Nanobody mutations against a Lachnospiraceae toxin

Target toxin: MEVIIIKSTKDDIQFSTGYLMLDLDYDTSDIVERLKELTLAEYSETLIDKDDSNPPLLFVFGKSIDNKLVYIKLKIKGNTSKKILCLSFHYARHNMNFPYK

Starting nanobody: EVQLLESGGGEVQPGGSLRLSCAASGFTFSGSVMSWYRQAPGKQREWVSTILNNGDTAYAESVKGRFTISRDNAKNTLYLQMSSLRAEDTAVYYCAKLRPGPIFYAFTFEGIYYWGQGTLVTVKP

Co-folded model of the target and the binder:
């Protein structure tokens, strides 16, 4: 499983991947390990990628790390082997719903 | 067991219309993300449209304004209304149901879905 992490440092700094990494003393390997730990109970919702329809779906998870809810958004790519783009890994702005919890 | 059965395909003249149906069973249809894909001979399977469980829809650029995806949760049926059909729309059309928790079940993009057997749409020149 190949994982690519997309980091954002935009206007809402407290909800950025960089902020989370500093706050938790995480590097990218820590994020990869948390992604490997995801469960069906942590799945939240599927979204349509309005910017890239190849492939069109985004998968949202919520994971509790140090008693804080972390918003995770993934895209699955690859015809012959799975590639995971981690488009979001940051503290959640809002409560989340978990249909399989 | 998830089952998806497409119907409604056939031959049609350019500019014509068809409605495809996908009868679904073996899962809670109202909570599912459903899609249509198509495959022309010698080409890769191509995304056409998706309807989320909340009713939100999206379309490939090539079909926007001509195709409409819809669902009838009481009948466990997914629809694709096709209008203004063109020769380029000739393909086998597949109903696809997103697997629960797709990251855990797939080694490839296509493996995130359950697939129907397909229904052929032929637009005559």
């Amino acid at each position: 499983m190949e994982v690519i992490i997309i980091k954002s440092t935009k206007d809402d700094i407290q909800f950025s991947t960089g902020y989370l990494m500093l706050d938790l003393d995480y590097d990218t390997s820590d994020i990869v390990e948390r992604l490997k730990e995801l469960t069906l109970a942590e799945y939240s919702e599927t979204l349509i990628d309005k910017d890239d329809s190849n492939p069109p779906l985004l998968f949202v998870f919520g994971k509790s790390i140090d008693n804080k809810l972390v918003y995770i958004k993934l895209k699955i790519k690859g015809n012959t082997s799975k590639k995971i783009l981690c488009l979001s890994f940051h503290y959640a702005r809002h409560n989340m719903n978990f249909p399989y919890k | 067991e998830v089952q998806l059965l497409e119907s409604g395909g056939g031959e049609v003249q350019p500019g014509g219309s068809l409605r495809l149906s996908c009868a679904a069973s073996g899962f809670t249809f109202s909570g599912s993300v459903m899609s249509w894909y198509r495959q022309a001979p010698g080409k890769q399977r191509e995304w056409v449209s998706t309807i989320l469980n909340n009713g939100d829809t999206a379309y490939a650029e090539s079909v926007k304004g001509r195709f409409t995806i819809s669902r009838d949760n009481a009948k466990n049926t997914l629809y694709l209304q096709m209008s203004s059909l063109r020769a380029e729309d000739t393909a086998v059309y597949y109903c696809a149901k997103l697997r629960p928790g797709p990251i855990f079940y797939a080694f490839t993009f296509e493996g995130i879905y359950y697939w129907g057997q397909g229904t052929l749409v032929t637009v005559k020149p």

The site combines hydrophobic strand residues, including target I48, L57, F59, F61 and I76, with a polar loop spanning target G78 to K82. The nanobody meets it mainly through CDR3, its third binding loop. Numbering is sequential along each chain, and residues belong to the binder unless marked as the target's.

All structures and binding effects here are computed predictions, not experimental findings. Each round mutates the reference, the best design so far, and its mutations carry forward only where stated.

Q: In round 1, are L to N at position 98 and Y to H at position 113 likely to improve, impair or maintain binding?

A: They likely impair it severely. In CDR3, L98 rests against target T46, L57 and F59, and Y113 against target L57. The mutant cannot be placed reliably, perhaps because more polar side chains suit this greasy patch poorly.

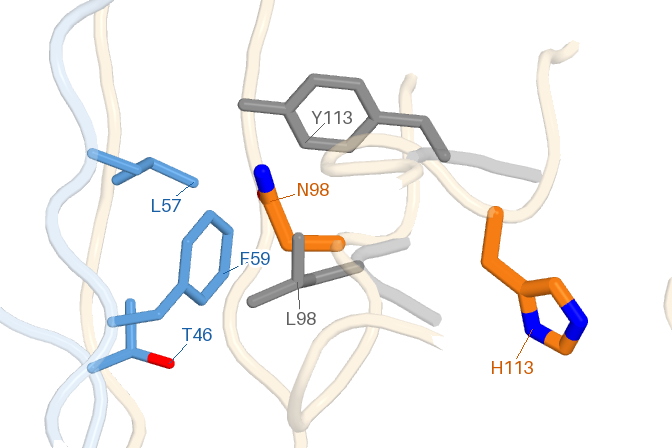
L98N and Y113H are shown with old side chains gray, new ones orange, and target T46, L57 and F59 blue. In every panel, a dashed line is a polar contact in that particular model; the text goes by what most predictions agree on, which may be fewer bonds.

Q: Should round 2, N to P at position 53 and F to Y at position 109, count as a predicted gain in binding?

A: Yes, and it becomes the reference. Position 53 in CDR2 makes no lasting contact either way. F109 touches target P55 and P56 and bonds to the backbone of target G78, whereas Y109, still aromatic, lies against target P55 and I76. Either mutation could be responsible.

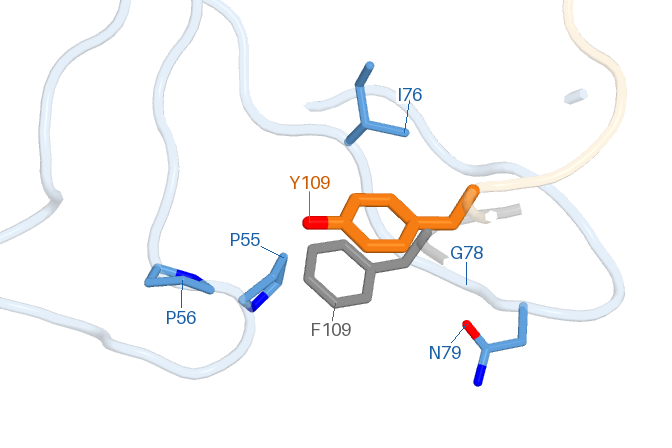
F109Y appears beside target P55, P56, I76 and G78.

Q: Does round 3, P to I at position 100, F to L at position 104 and T to N at position 108, undermine what the reference does well?

A: No, predicted binding improves, and all three carry forward. I100 keeps proline's contacts with target L40, Y43 and Y100. Position 104 moves from target M1, L35, L74 and I84 to target L38, T39 and F61. N108's amide hydrogen-bonds to the backbone of target N79, a residue threonine only grazes, while Q44 loses its bond to that residue.

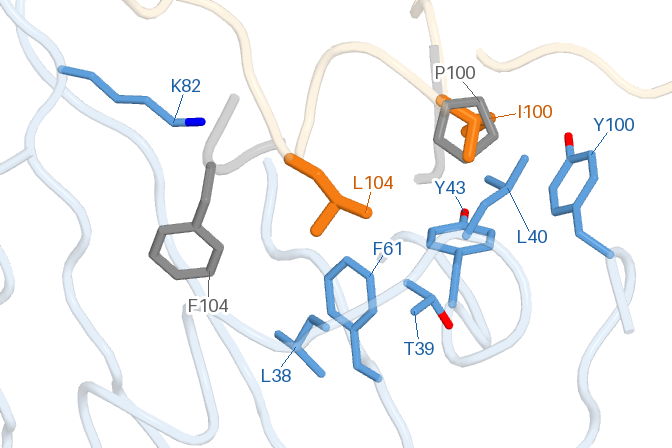
F104L and P100I appear with target L38, L40, Y43, F61 and Y100.

Q: In round 4, are T to S at position 50, L to F at position 98 and Y to H at position 109 likely to improve, impair or maintain binding?

A: They likely impair it greatly. Position 50 stays peripheral, but F98 trades target T46 and L57 for target I76, and H109 leaves target P55, I76 and G78. Extra bulk at 98 or a smaller, more polar ring at 109 may explain the shifted pose.

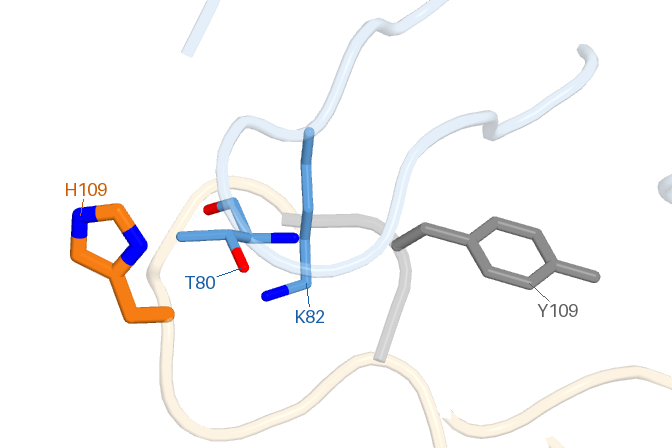
Y109H appears with target T80 and K82, the old binder overlaid on the new pose.

Q: Should round 5, V to M at position 33, L to M at position 52 and G to D at position 101, count as a predicted gain?

A: No, predicted binding falls sharply, leaving no dependable pose. In the reference, V33 in CDR1 touches target T46, L52 in CDR2 touches target I48, and G101 skims target L40. Longer side chains may fit badly, or a charge beside leucine may be costly.

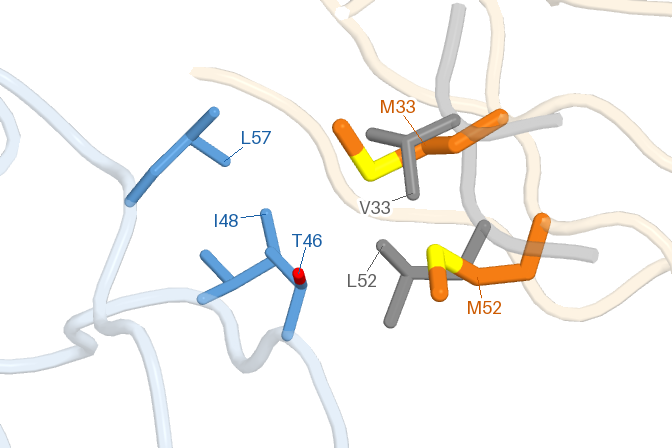
V33M and L52M appear with target T46, I48 and L57.

Q: Does round 6, I to W at position 100 and Y to H at position 109, undermine the reference?

A: Yes, modelled binding is far weaker. The pose shifts, bulky W100 loses target L40 and Y43, and H109 abandons tyrosine's partners for target M1. Neither mutation is isolated.

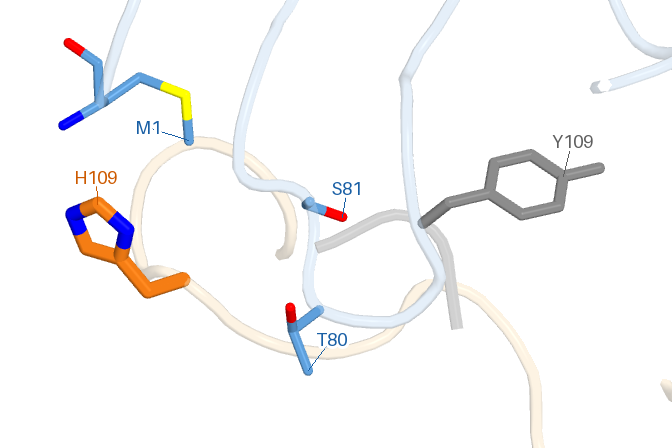
Y109H appears with target M1, T80 and S81, the old binder overlaid on the new pose.

Q: In round 7, is I to E at position 100 likely to improve, impair or maintain binding?

A: It likely impairs it. E100 keeps target Y100 but loses target L40 and Y43, and N108's hydrogen bond breaks as the binder moves. A carboxylate is probably a poor substitute for hydrocarbon on this surface.

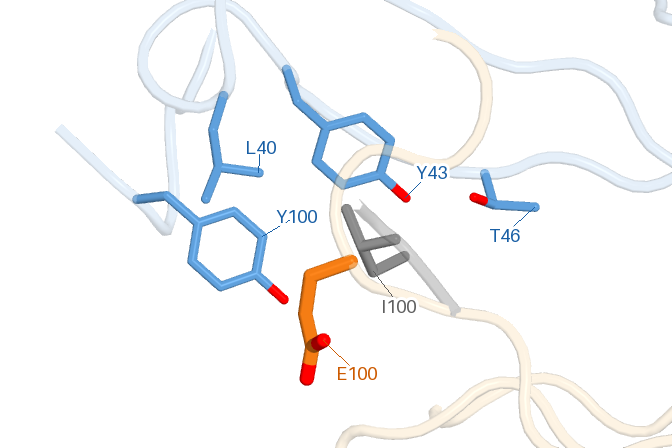
I100E appears among target L40, Y43, T46 and Y100.

Q: Should round 8, F to Y at position 107 and N to T at position 108, count as a predicted gain?

A: No, predicted binding is about level, so the reference stays. Y107 leans on target K82 instead of pairing with its backbone, and T108 touches target N79 and T80 without asparagine's hydrogen bond. New packing may offset the lost bonds.

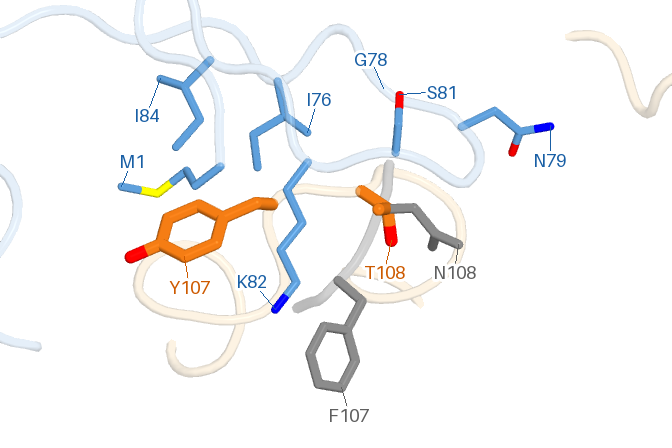
N108T and F107Y appear with target G78, N79, S81 and K82.

Q: Does round 9, L to F at position 52 and Y to G at position 113, undermine the reference?

A: Yes, predicted binding drops steeply, and no reliable pose emerges. Phenylalanine may crowd target I48 where leucine fits, while glycine has no side chain to replace tyrosine against target L57.

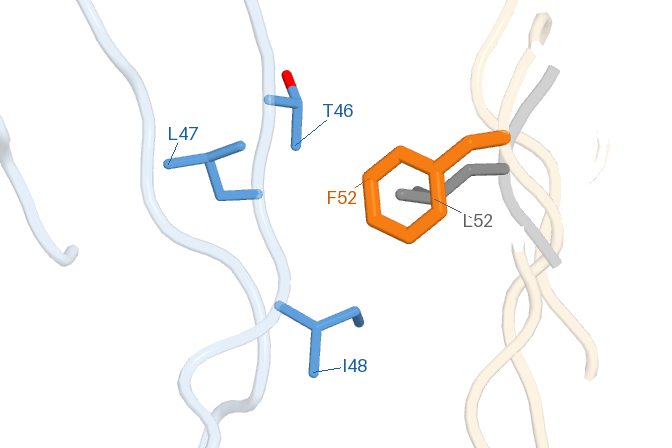
L52F appears beside target T46, L47 and I48.

Q: In round 10, are L to T at position 52 and I to Y at position 100 likely to improve, impair or maintain binding?

A: They likely impair it badly. T52 still reaches target I48, but the new tyrosine loses target L40 and Y43, and L104 loses target L38 and F61. As with tryptophan, a large ring may fit position 100 poorly, though T52 could contribute.

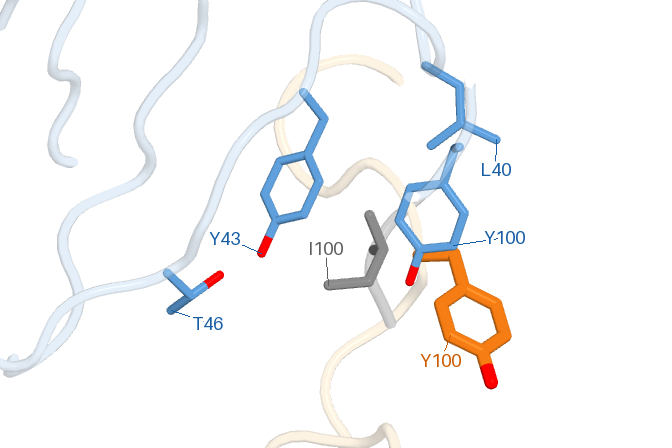
Binder I100Y appears with target L40, Y43, T46 and Y100.

Q: Should round 11, I to P at position 100 and L to F at position 104, count as a predicted gain?

A: No, the predicted loss is large. In a shifted pose, P100 retains only target Y100, and F104 exchanges target L38, T39 and F61 for target L40. This reverses two round 3 mutations, suggesting that N108 alone does not explain that gain.

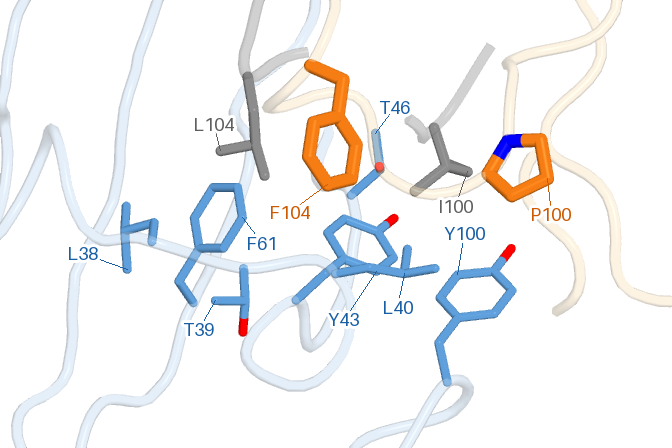
L104F and I100P appear with target L38, T39, L40, F61 and Y100.

Q: Does round 12, G to P at position 101, undermine the reference?

A: No, it builds on the predicted binding and becomes the reference. Glycine only brushes target L40, whereas proline presses against target L40 and F61. The pose adjusts, with P102 replacing I103 on target F59. Proline plausibly helps by adding nonpolar surface and stiffening CDR3.

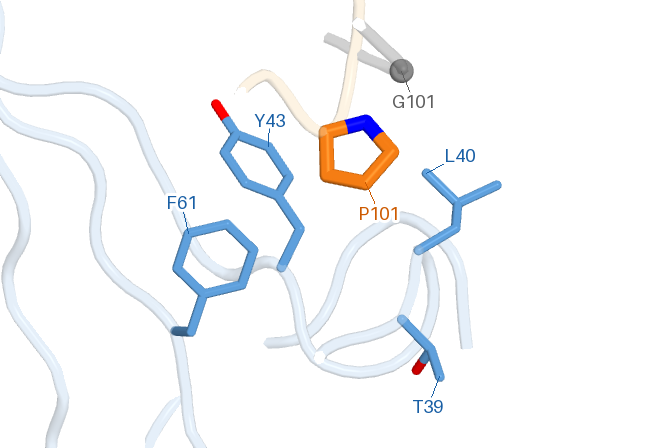
G101P appears among target T39, L40, Y43 and F61.

Q: In round 13, are A to S at position 106 and F to D at position 107 likely to improve, impair or maintain binding?

A: They likely impair it severely. In the current reference, A106 touches target I76, and F107 covers target M1, V3, L35, K36 and I84. After a pose shift, their replacements offer only backbone bonds to target K82, probably too little to repay the lost hydrophobic packing.

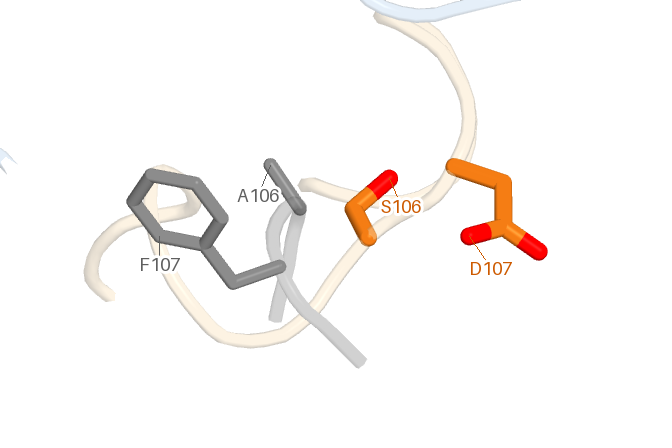
F107D and A106S appear with the old binder overlaid on the new pose and no target residue within drawing range.

Q: Should round 14, P to F at position 102 and I to L at position 103, count as a predicted gain?

A: No, it loses predicted binding. Position 102 moves from target F59 and I76 to target T39, L40 and F61. I103 nestles among target L38, F61, L74, I76 and I84, but L103 finds no stable partner. Both replacements are hydrophobic, so shape seems to matter.

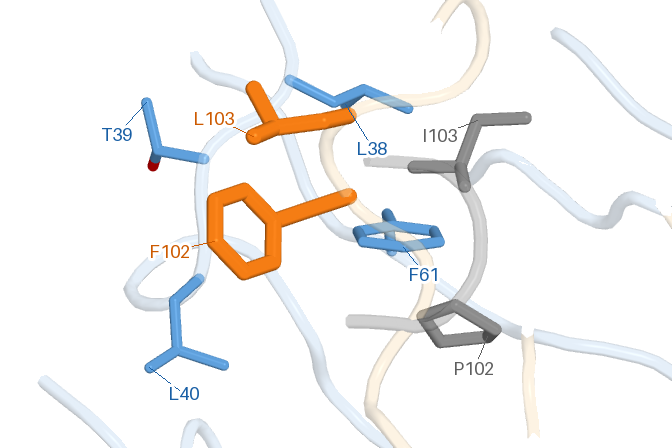
P102F and I103L appear with target L38, T39, L40 and F61, the old binder overlaid on the new pose.

Q: Does round 15, D to L at position 56 and L to I at position 98, undermine the reference?

A: Yes, modelled binding is much weaker. Position 56 in CDR2 hardly reaches target I48 either way, while I98 keeps target F59 and loses target T46. These small contact changes do not explain so large a drop.

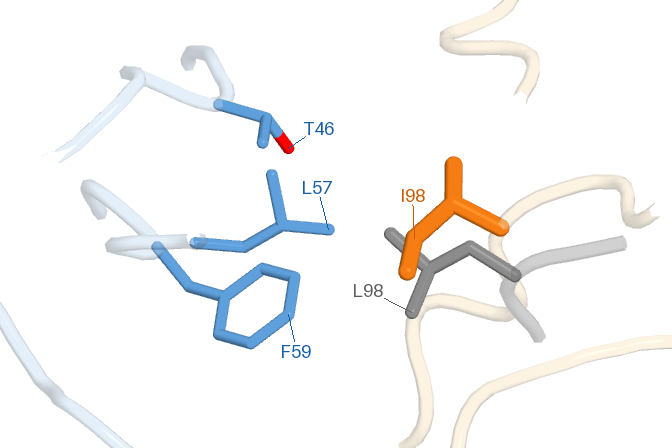
L98I appears beside target T46, L57 and F59.

Q: In round 16, are G to N at position 31 and F to Y at position 107 likely to improve, impair or maintain binding?

A: They likely impair it. Position 31 in CDR1 still only grazes target Y100. As the pose shifts, Y107 exchanges phenylalanine's broad packing for a backbone bond with target K82. The hydroxyl may disfavor that packing, which the reference in the neutral round 8 lacks, but N31 could also matter.

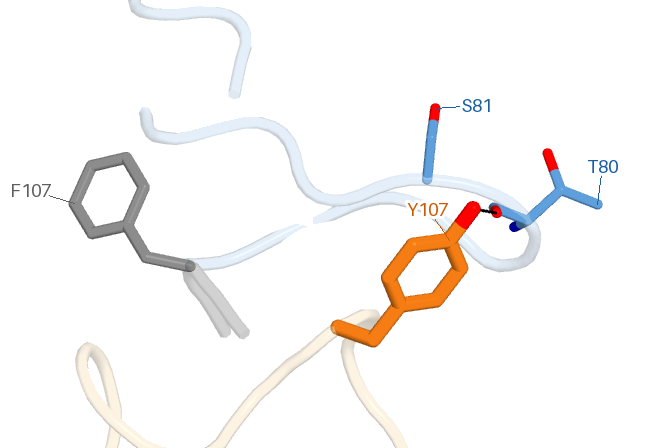
F107Y appears with target T80 and S81, the old binder overlaid on the new pose.

Q: Should round 17, A to G at position 106 and Y to F at position 113, count as a predicted gain?

A: Yes, and both carry forward. F113 settles against target L57, which tyrosine now only skims. G106 gives up target I76 and some neighboring packing is lost, but the backbones of P102, I103 and Y105 gain hydrogen bonds to target K82. Glycine's flexibility, the less polar ring, or both may help.

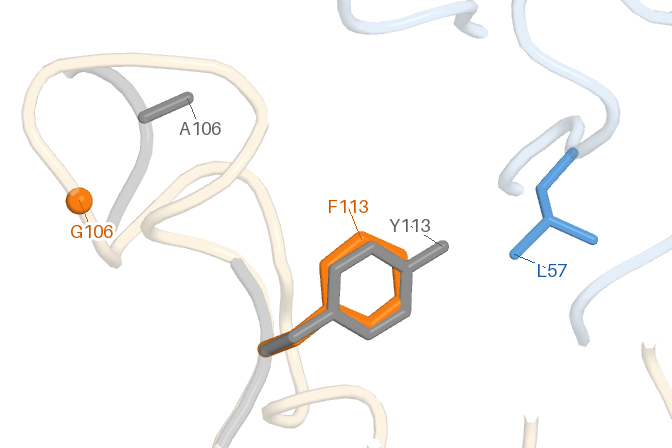
A106G and Y113F appear with target L57, the old binder overlaid on the new pose.

The round 17 design is the best overall, with far better predicted binding than the start. It carries P53, I100, P101, L104, G106, N108, Y109 and F113.

Final nanobody: EVQLLESGGGEVQPGGSLRLSCAASGFTFSGSVMSWYRQAPGKQREWVSTILPNGDTAYAESVKGRFTISRDNAKNTLYLQMSSLRAEDTAVYYCAKLRIPPILYGFNYEGIFYWGQGTLVTVKP

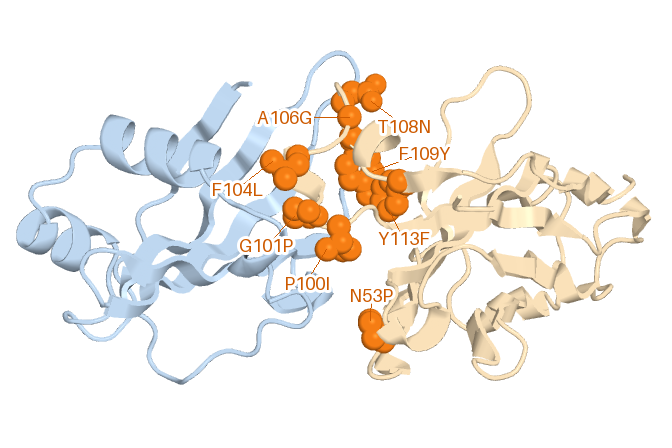
The final complex shows the target in pale blue and the binder in pale orange, with side chains changed from the start as orange spheres.

The predictions favor a closely fitted, largely hydrophobic CDR3: leucine at 98 against target T46 and F59, isoleucine at 100 against target Y43 and Y100, and P101, P102 and I103 across target L38, L40, F59 and F61. Aromatic rings suit 109, on target P55 and I76, and 113, on target L57. V33, W47 and L52 add packing from outside CDR3. Hydrogen bonds, mostly from the binder's backbone, belong at target G78, N79 and K82.

The predictions disfavor glutamate at 100. Evidence from combined mutations also argues against large rings at 100 or 102, aspartate at 101 or 107, histidine at 109 or 113, glycine at 113, and replacing L52 or L98, even with another hydrophobic residue.